A helical minibinder against an ArsR/SmtB family metalloregulator

The surface covered by the binder was a largely helical face of an ArsR/SmtB family transcription factor from Actinomycetota. It joined the target's N-terminal helices to a helix near its C-terminus, and its hydrophobic side chains were bordered by charged ones. The binder was an 83-residue miniprotein with three helices. Nothing described here was made or assayed, and all structures and effects on binding are predictions.

Target sequence: MTERRNLTVEVFGALSDPVRLDLLAHIAASGPICVCHLEEALPYQQPRISKHLAVLRRAGLVTTRREGNWVYYSLEAQALEIARDFVDQLERSMHVPHLTGVCEEPE

Starting binder sequence: GKSDYFAKFIENAIEAFFENDDGETFSRKDKAEILKAFKSFFSDFADEFEEAEGEKTLKEILKKAIKYIKSKLDDLLDKKKKQ

Structure prediction before any mutation:
Amino acid sequence: MTERRNLTVEVFGALSDPVRLDLLAHIAASGPICVCHLEEALPYQQPRISKHLAVLRRAGLVTTRREGNWVYYSLEAQALEIARDFVDQLERSMHVPHLTGVCEEPE
Amino acid sequence: GKSDYFAKFIENAIEAFFENDDGETFSRKDKAEILKAFKSFFSDFADEFEEAEGEKTLKEILKKAIKYIKSKLDDLLDKKKKQ
Repeated sequence: MTERRNLTVEVFGALSDPVRLDLLAHIAASGPICVCHLEEALPYQQPRISKHLAVLRRAGLVTTRREGNWVYYSLEAQALEIARDFVDQLERSMHVPHLTGVCEEPE
Repeated sequence: GKSDYFAKFIENAIEAFFENDDGETFSRKDKAEILKAFKSFFSDFADEFEEAEGEKTLKEILKKAIKYIKSKLDDLLDKKKKQ
């Protein structure tokens, strides 16, 4: 439980940036893909892309495969499953217990 | 506005989740990291909230936001399976 909770925090920390979400969406759609093609597809410069890819890789959201001098990025399912499972549990928590205090304005 | 209620909703949901889990809780820093990720997803969702503003309860809006985030995560996982 502690290890999974720590992985959950690392995954959501990596997801807490709109540039990283853009990168993930493109890698999911087009992977395996190298940094130069990500730079062509997105309005970000390569040093910024590389920095965010390192964060994503450290969190386990992407994996790499080296072919010669090129590094290809692919989406990794395990970390995304951790995030989805957490969101599933939050959704169930909305039904038990009921979150009425958030939904009602005081008089 | 919407950011204040969304933040309170997510924090309350996280706390409810961990009251049902024996032994260990997310720290305040950990909760902040999770909330930042949800805000990133929520900003992508904000245009849909603006259209529905006058006709929906806050509870229904928040349920749609959670469902939207789950849908985006499921979408990424489905694309991975196809690759």

Each variant was built from and compared with the reference, the best design up to that point, beginning with the starting binder.

F9L+I14V+L73M came out far behind in the prediction. In the reference, Phe9 and Ile14 of the first helix lay against the target, the former on Met94 and Leu99 and the latter on Phe86, while Leu73 of the third helix met target Ala83, Arg84 and Val87. The variant could not be placed reliably. Two smaller side chains and a more flexible one may have loosened the hydrophobic fit, but their effects could not be separated.

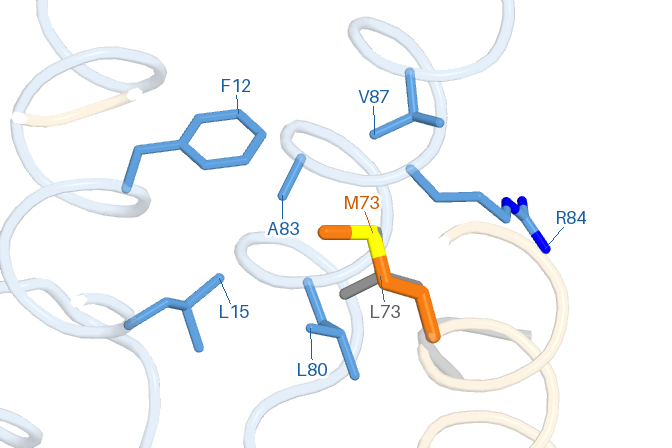
L73M is shown near target Ala83, Arg84 and Val87, with the old side chain in gray, the new one in orange and target residues in blue. The close-ups each come from a single predicted structure, whose polar contacts are dashed; the text follows the consensus of the predictions, so the two can differ.

L77K was predicted to bind worse. Leu77, in the binder's third helix, had rested against target Ala77, Leu80, Glu81 and Arg84. The variant's placement was uncertain, but the result suggested that nonpolar packing was worth more here than a possible charge pair with target Glu81.

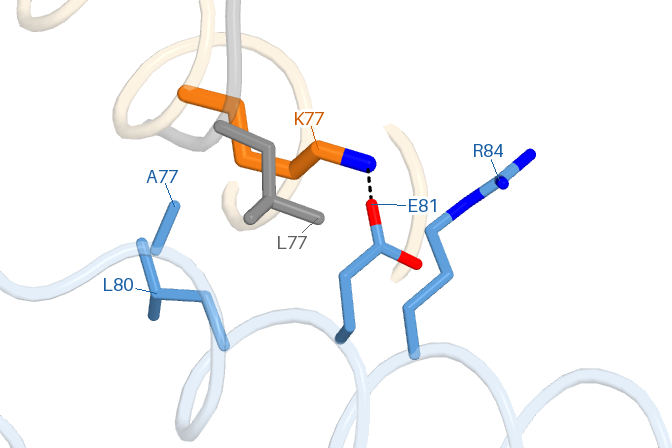
L77K is shown with target Ala77, Leu80, Glu81 and Arg84.

With F17Y+A37L, predicted affinity decreased. Binder Phe17 had contacted target Phe86 and Gln89, and Ala37, in the second helix, had sat against target Phe12 and Ser16. Leucine may have been too bulky for the alanine's place, although without a dependable model of the complex the added tyrosine hydroxyl could not be excluded as the cause.

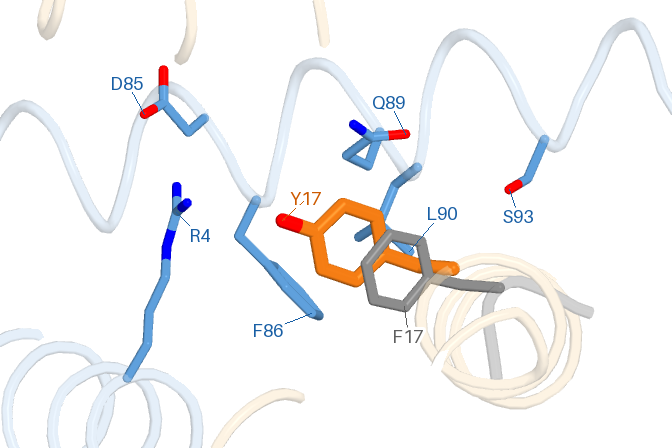
F17Y is shown near target Phe86, Gln89 and Leu90, with the variant laid onto the earlier design's pose.

F41M+K70N greatly reduced predicted binding. The variant gave up both the ring of binder Phe41, which had covered target Leu15 and Leu21, and the charge of binder Lys70, which had formed salt bridges with target Asp88 and Glu91. No clear binding arrangement emerged, and either loss could have contributed.

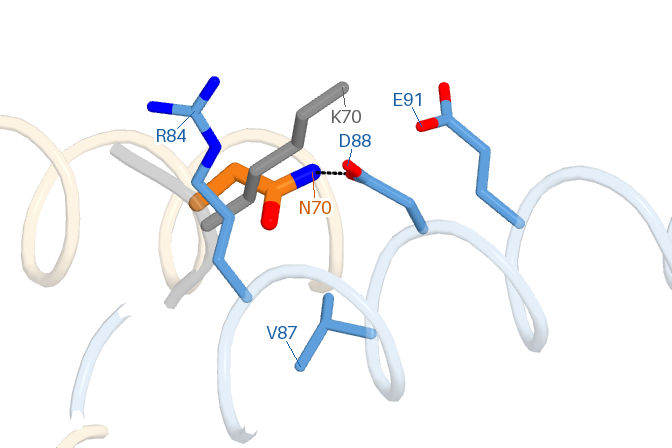
K70N is shown with target Arg84, Val87, Asp88 and Glu91.

D74N+L76K was predicted to bind much worse. In the binder's third helix, Asp74 had only grazed target Arg84, whereas Leu76 had packed against target Leu80. The new contacts could not be established. Placing a charge beside that leucine, or removing one that complemented the arginine, was a plausible cause.

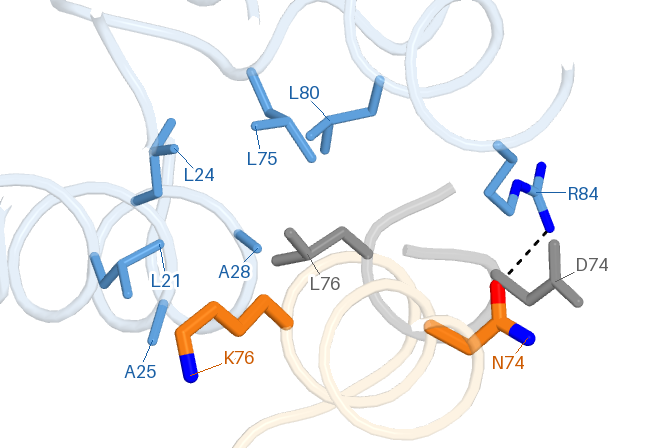
D74N+L76K is shown with target residues including Leu75, Leu80 and Arg84.

E24R+K70N came out behind in the prediction. Glu24, in the loop after the binder's first helix, had made a hydrogen bond to target Thr2 and both a salt bridge and a backbone hydrogen bond to target Arg5. An arginine there would face a like charge, and Asn70 could not replace the lysine's salt bridges. With the pose unresolved, neither explanation could be singled out.

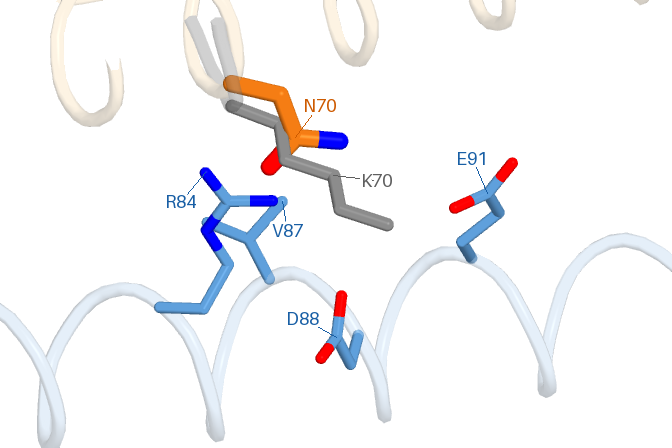
K70N is shown beside target Asp88 and Glu91, along with Arg84 and Val87.

F26Y+K59R+L73I left predicted binding essentially unchanged, and the reference was kept. In the binder's loop, Tyr26 retained the contact with target Arg5 but lost that with Val9. Arg59 only brushed the target. Ile73 still met target Ala83 and Arg84 and exchanged Val87 for Leu80, suggesting that another branched hydrophobic residue could serve at this position.

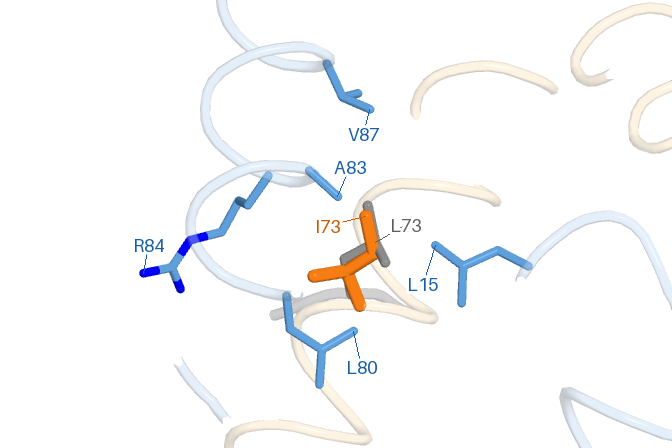
L73I is shown with target Leu80, Ala83, Arg84 and Val87.

E33V+E51K was predicted to bind better and became the reference. Both substitutions lay in the second helix. Val33 packed against target Val9 as the glutamate had, offering it a nonpolar partner, while position 51 had no persistent target contact before or after. Elsewhere, binder Phe38 reached target Val87 and binder Asp74 formed a salt bridge with target Arg84, though some other packing was lost. The valine was an appealing explanation, but it was not tried alone.

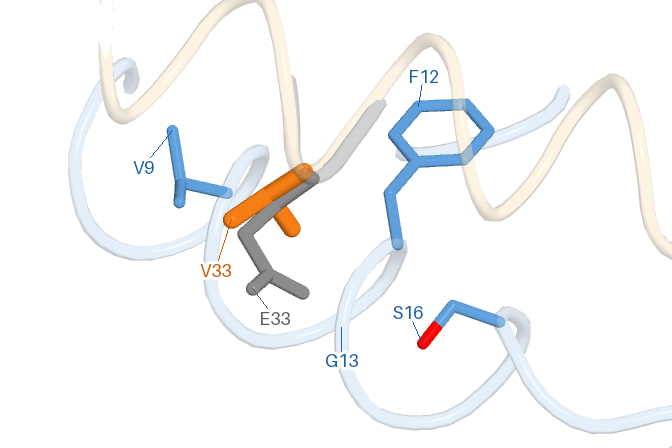
E33V is shown with target Val9, Phe12, Gly13 and Ser16.

With K59V, predicted affinity stayed about the same, and the substitution was not retained. Lysine and valine at this third-helix position both made only glancing contact with target Met94 and Thr100, which probably explained the indifference.

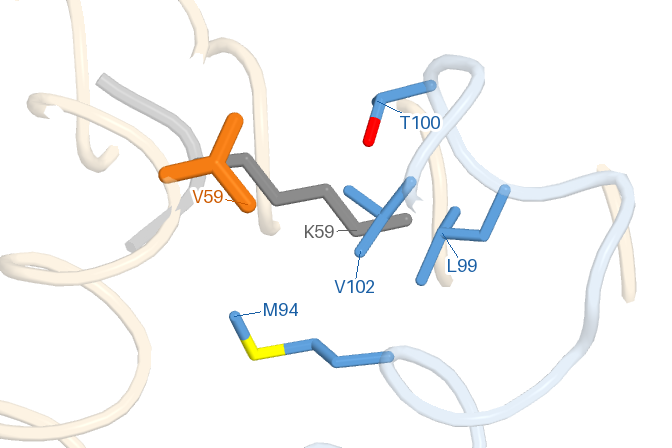
K59V is shown with target Met94, Leu99, Thr100 and Val102.

I66L also came out level in the prediction and was set aside. Binder Ile66 had contacted target Glu91 and Met94, whereas leucine contacted Val87, Leu90 and Glu91. Binder Ile69 lost its contact with target Val87, so the packing seemed to have been redistributed without a net gain.

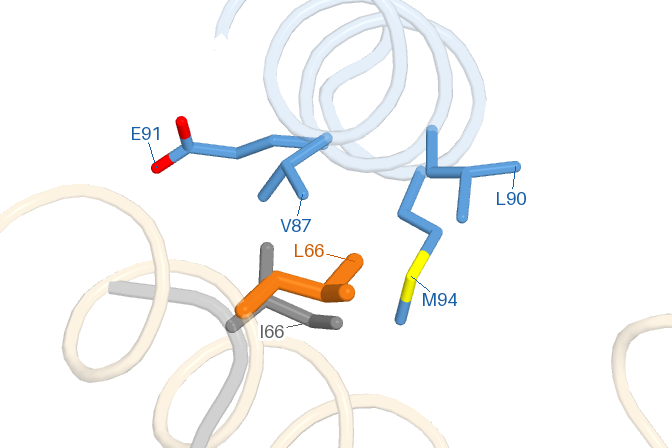
I66L is shown with target Val87, Leu90, Glu91 and Met94.

I14L+S40I improved predicted binding, and the pair was carried forward. Binder Leu14 packed against target Leu90, which the isoleucine had scarcely reached. In the second helix, Ile40 gave up the serine's hydrogen bonds to the backbone of target Ser16 and Asp17 but stayed against both residues. Added nonpolar contact may have outweighed those bonds, though the gain could have come from either substitution.

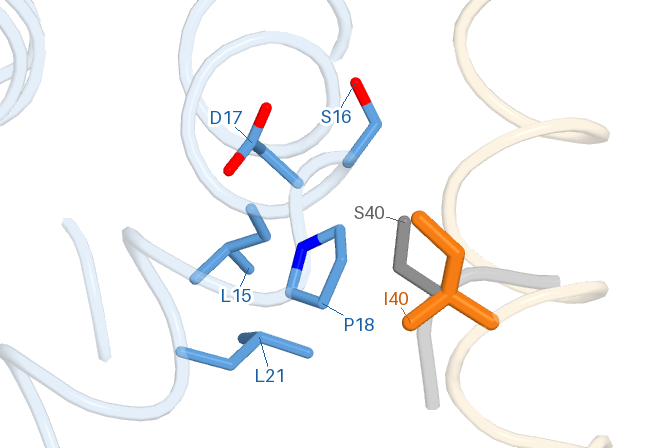
S40I is shown with target Leu15, Ser16, Asp17 and Pro18.

With E60D+L73Q, predicted affinity decreased sharply. Binder position 60 stayed clear of the target. Gln73 retained only target Arg84, losing the leucine's contacts with Ala83 and Val87. A polar amide on this hydrophobic patch was the likelier cause, although the shorter aspartate might also have weakened the binder's third helix.

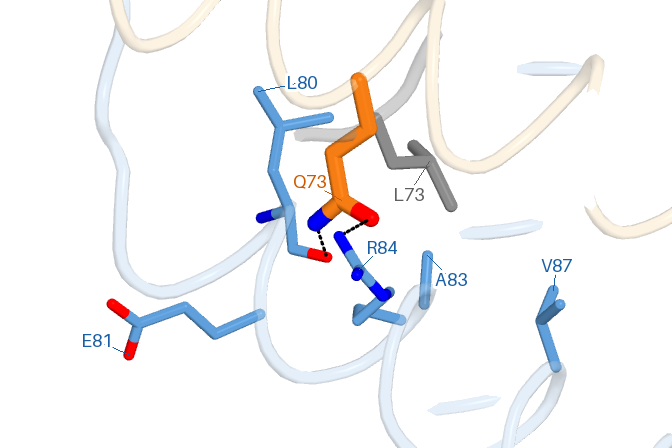
L73Q is shown with target Leu80, Ala83, Arg84 and Val87.

K56Y was predicted to bind worse. Neither side chain at this third-helix position made lasting contact with the target. Binder Leu76, well along the helix, lost its contact with target Leu75, but the contacts gave no direct explanation.

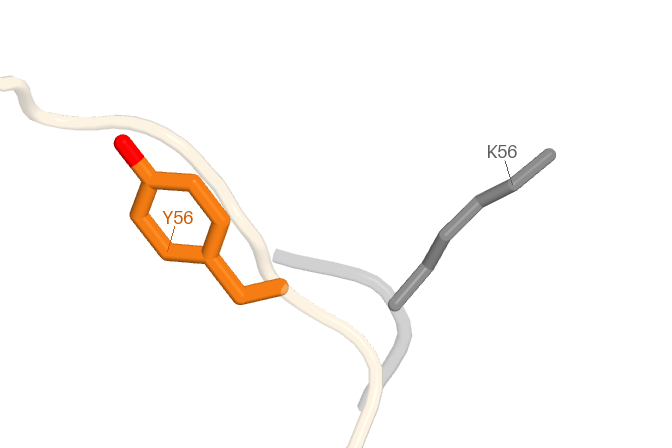
K56Y is shown with the old binder laid onto the new pose and no target residue near enough to be drawn.

F9E+F26Y reduced predicted binding. Binder Phe9 had packed against target Leu99, and glutamate found no steady partner. Tyr26 preserved the phenylalanine's contacts with target Arg5, Val9 and Phe86. Since F26Y had also appeared in a neutral variant, the loss of hydrophobic contact at position 9 was the more probable cause.

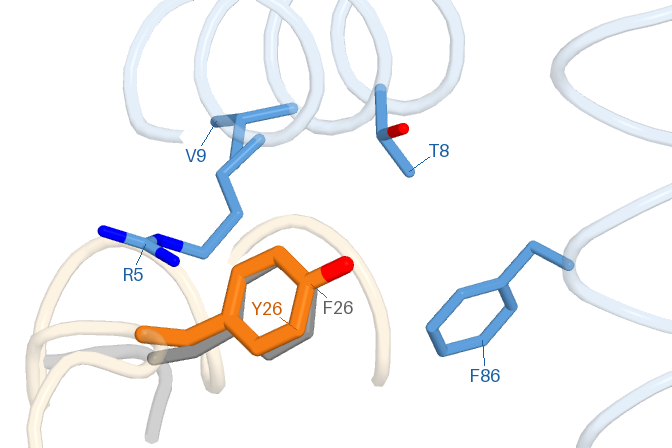
F26Y is shown with target Arg5, Thr8, Val9 and Phe86.

K80V came out ahead in the prediction and became the reference. Near the end of the binder's third helix, lysine had packed against target Leu75 and Ala77 and donated a hydrogen bond to the Leu75 backbone. Valine kept the packing without the bond. This single substitution suggested that a compact nonpolar group suited the site better than a long, charged one.

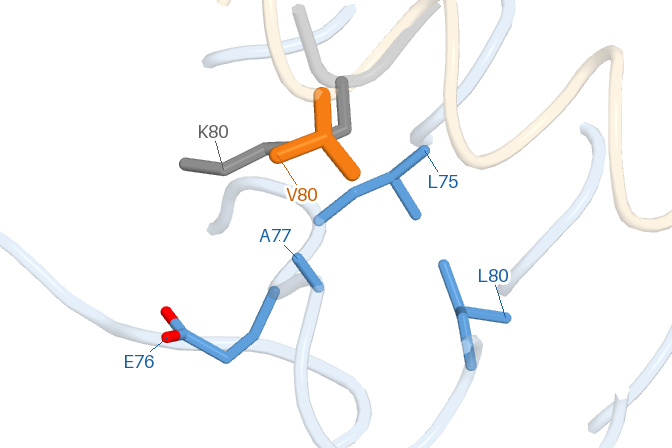
K80V is shown with target Leu75, Glu76, Ala77 and Leu80.

With E24Y, predicted affinity decreased. Binder Glu24 only lightly touched target Arg5 in this reference, and tyrosine packed against it. Closer contact therefore brought no benefit, perhaps because the negative charge near the arginine had been removed, as it had been with E24R.

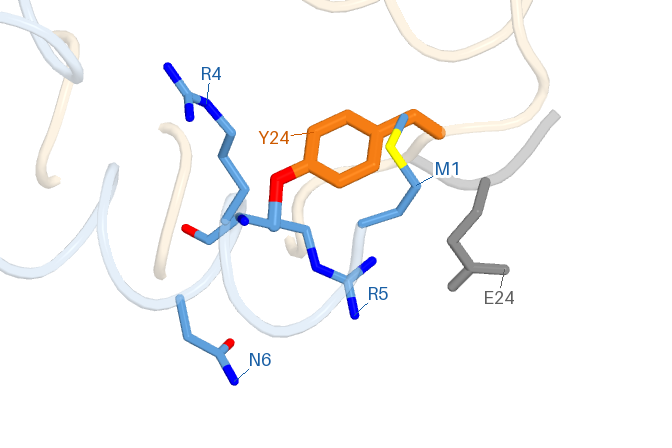
E24Y is shown with target Met1, Arg4, Arg5 and Asn6.

F41L+K56L was predicted to bind worse. Binder Phe41 had spanned target Phe12, Leu15 and Leu21, but leucine reached only Leu21, and binder Phe38 lost target Val87. The smaller side chain probably filled the site less well. Position 56 remained out of contact, yet replacing its lysine had already been unfavorable alone, so it could have shared responsibility.

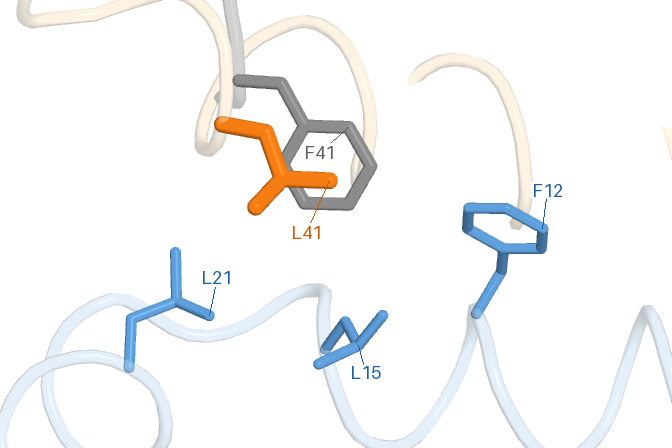
F41L is shown with target Phe12, Leu15 and Leu21.

F17R+D30E+A46K increased predicted affinity and was retained. Binder Arg17 lost the ring's packing on target Phe86 and Gln89 and lay near target Arg92, an apparently unfavorable pairing. In the second helix, the longer Glu30 kept its contact with target Val9 and added a salt bridge to Arg5, while position 46 made no stable contact. Binder Phe9 gained target Leu90, Ser93 and Met94. The new bridge and packing may have offset the repulsion, but no substitution was isolated.

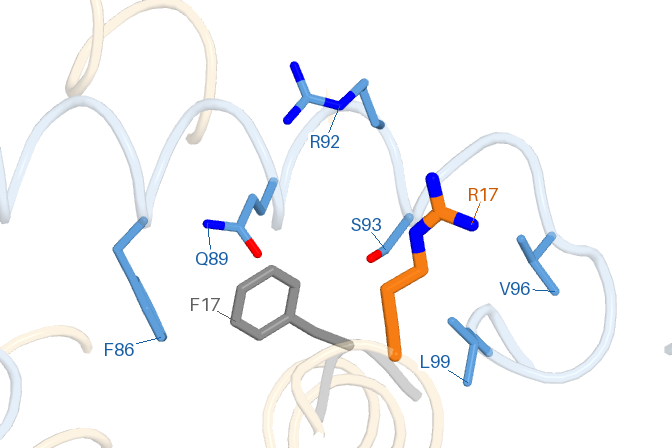
F17R is shown with target Phe86, Gln89, Arg92 and Ser93.

This variant, carrying I14L+F17R+D30E+E33V+S40I+A46K+E51K+K80V, was the best design overall. It was predicted to bind far better than the starting binder, and its interface was modelled with confidence.

Final binder sequence: GKSDYFAKFIENALEARFENDDGETFSRKEKAVILKAFKIFFSDFKDEFEKAEGEKTLKEILKKAIKYIKSKLDDLLDKVKKQ

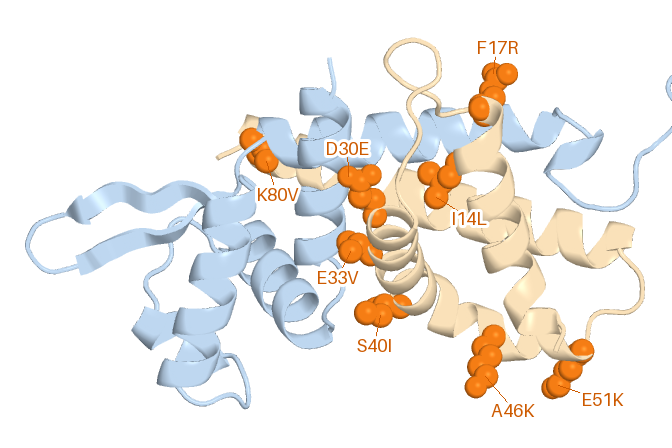
The whole final complex is shown with the target in pale blue, the binder in pale orange and the side chains that differ from the start as orange spheres.

Taken together, the predictions favored broad hydrophobic coverage of this target. Binder Phe9 covered target Leu90, Met94 and Leu99, and binder Phe38 and Phe41 lay over the surface formed by target Phe12, Leu15, Leu21, Phe86, Val87 and Leu90. The third helix was best served by branched nonpolar residues: isoleucine or leucine at 66 and 73, leucine at 76 and 77, and valine at 80. Leu14, Val33 and Ile40 extended the binder's coverage, although each was introduced with another substitution.

Around this packing, the favored designs matched the target's charges, with binder Glu24 and Glu30 facing Arg5, binder Asp74 facing Arg84, and binder Lys70 facing Asp88 and Glu91. The predictions argued against polar or charged residues at binder positions 9, 73, 76 and 77, against giving up the ring at 41, and against removing the charges at 24 or 70. Only the cases of 24 and 77 rested on single substitutions. Lys56 also appeared worth keeping in the binder, despite its lack of steady contact with the target.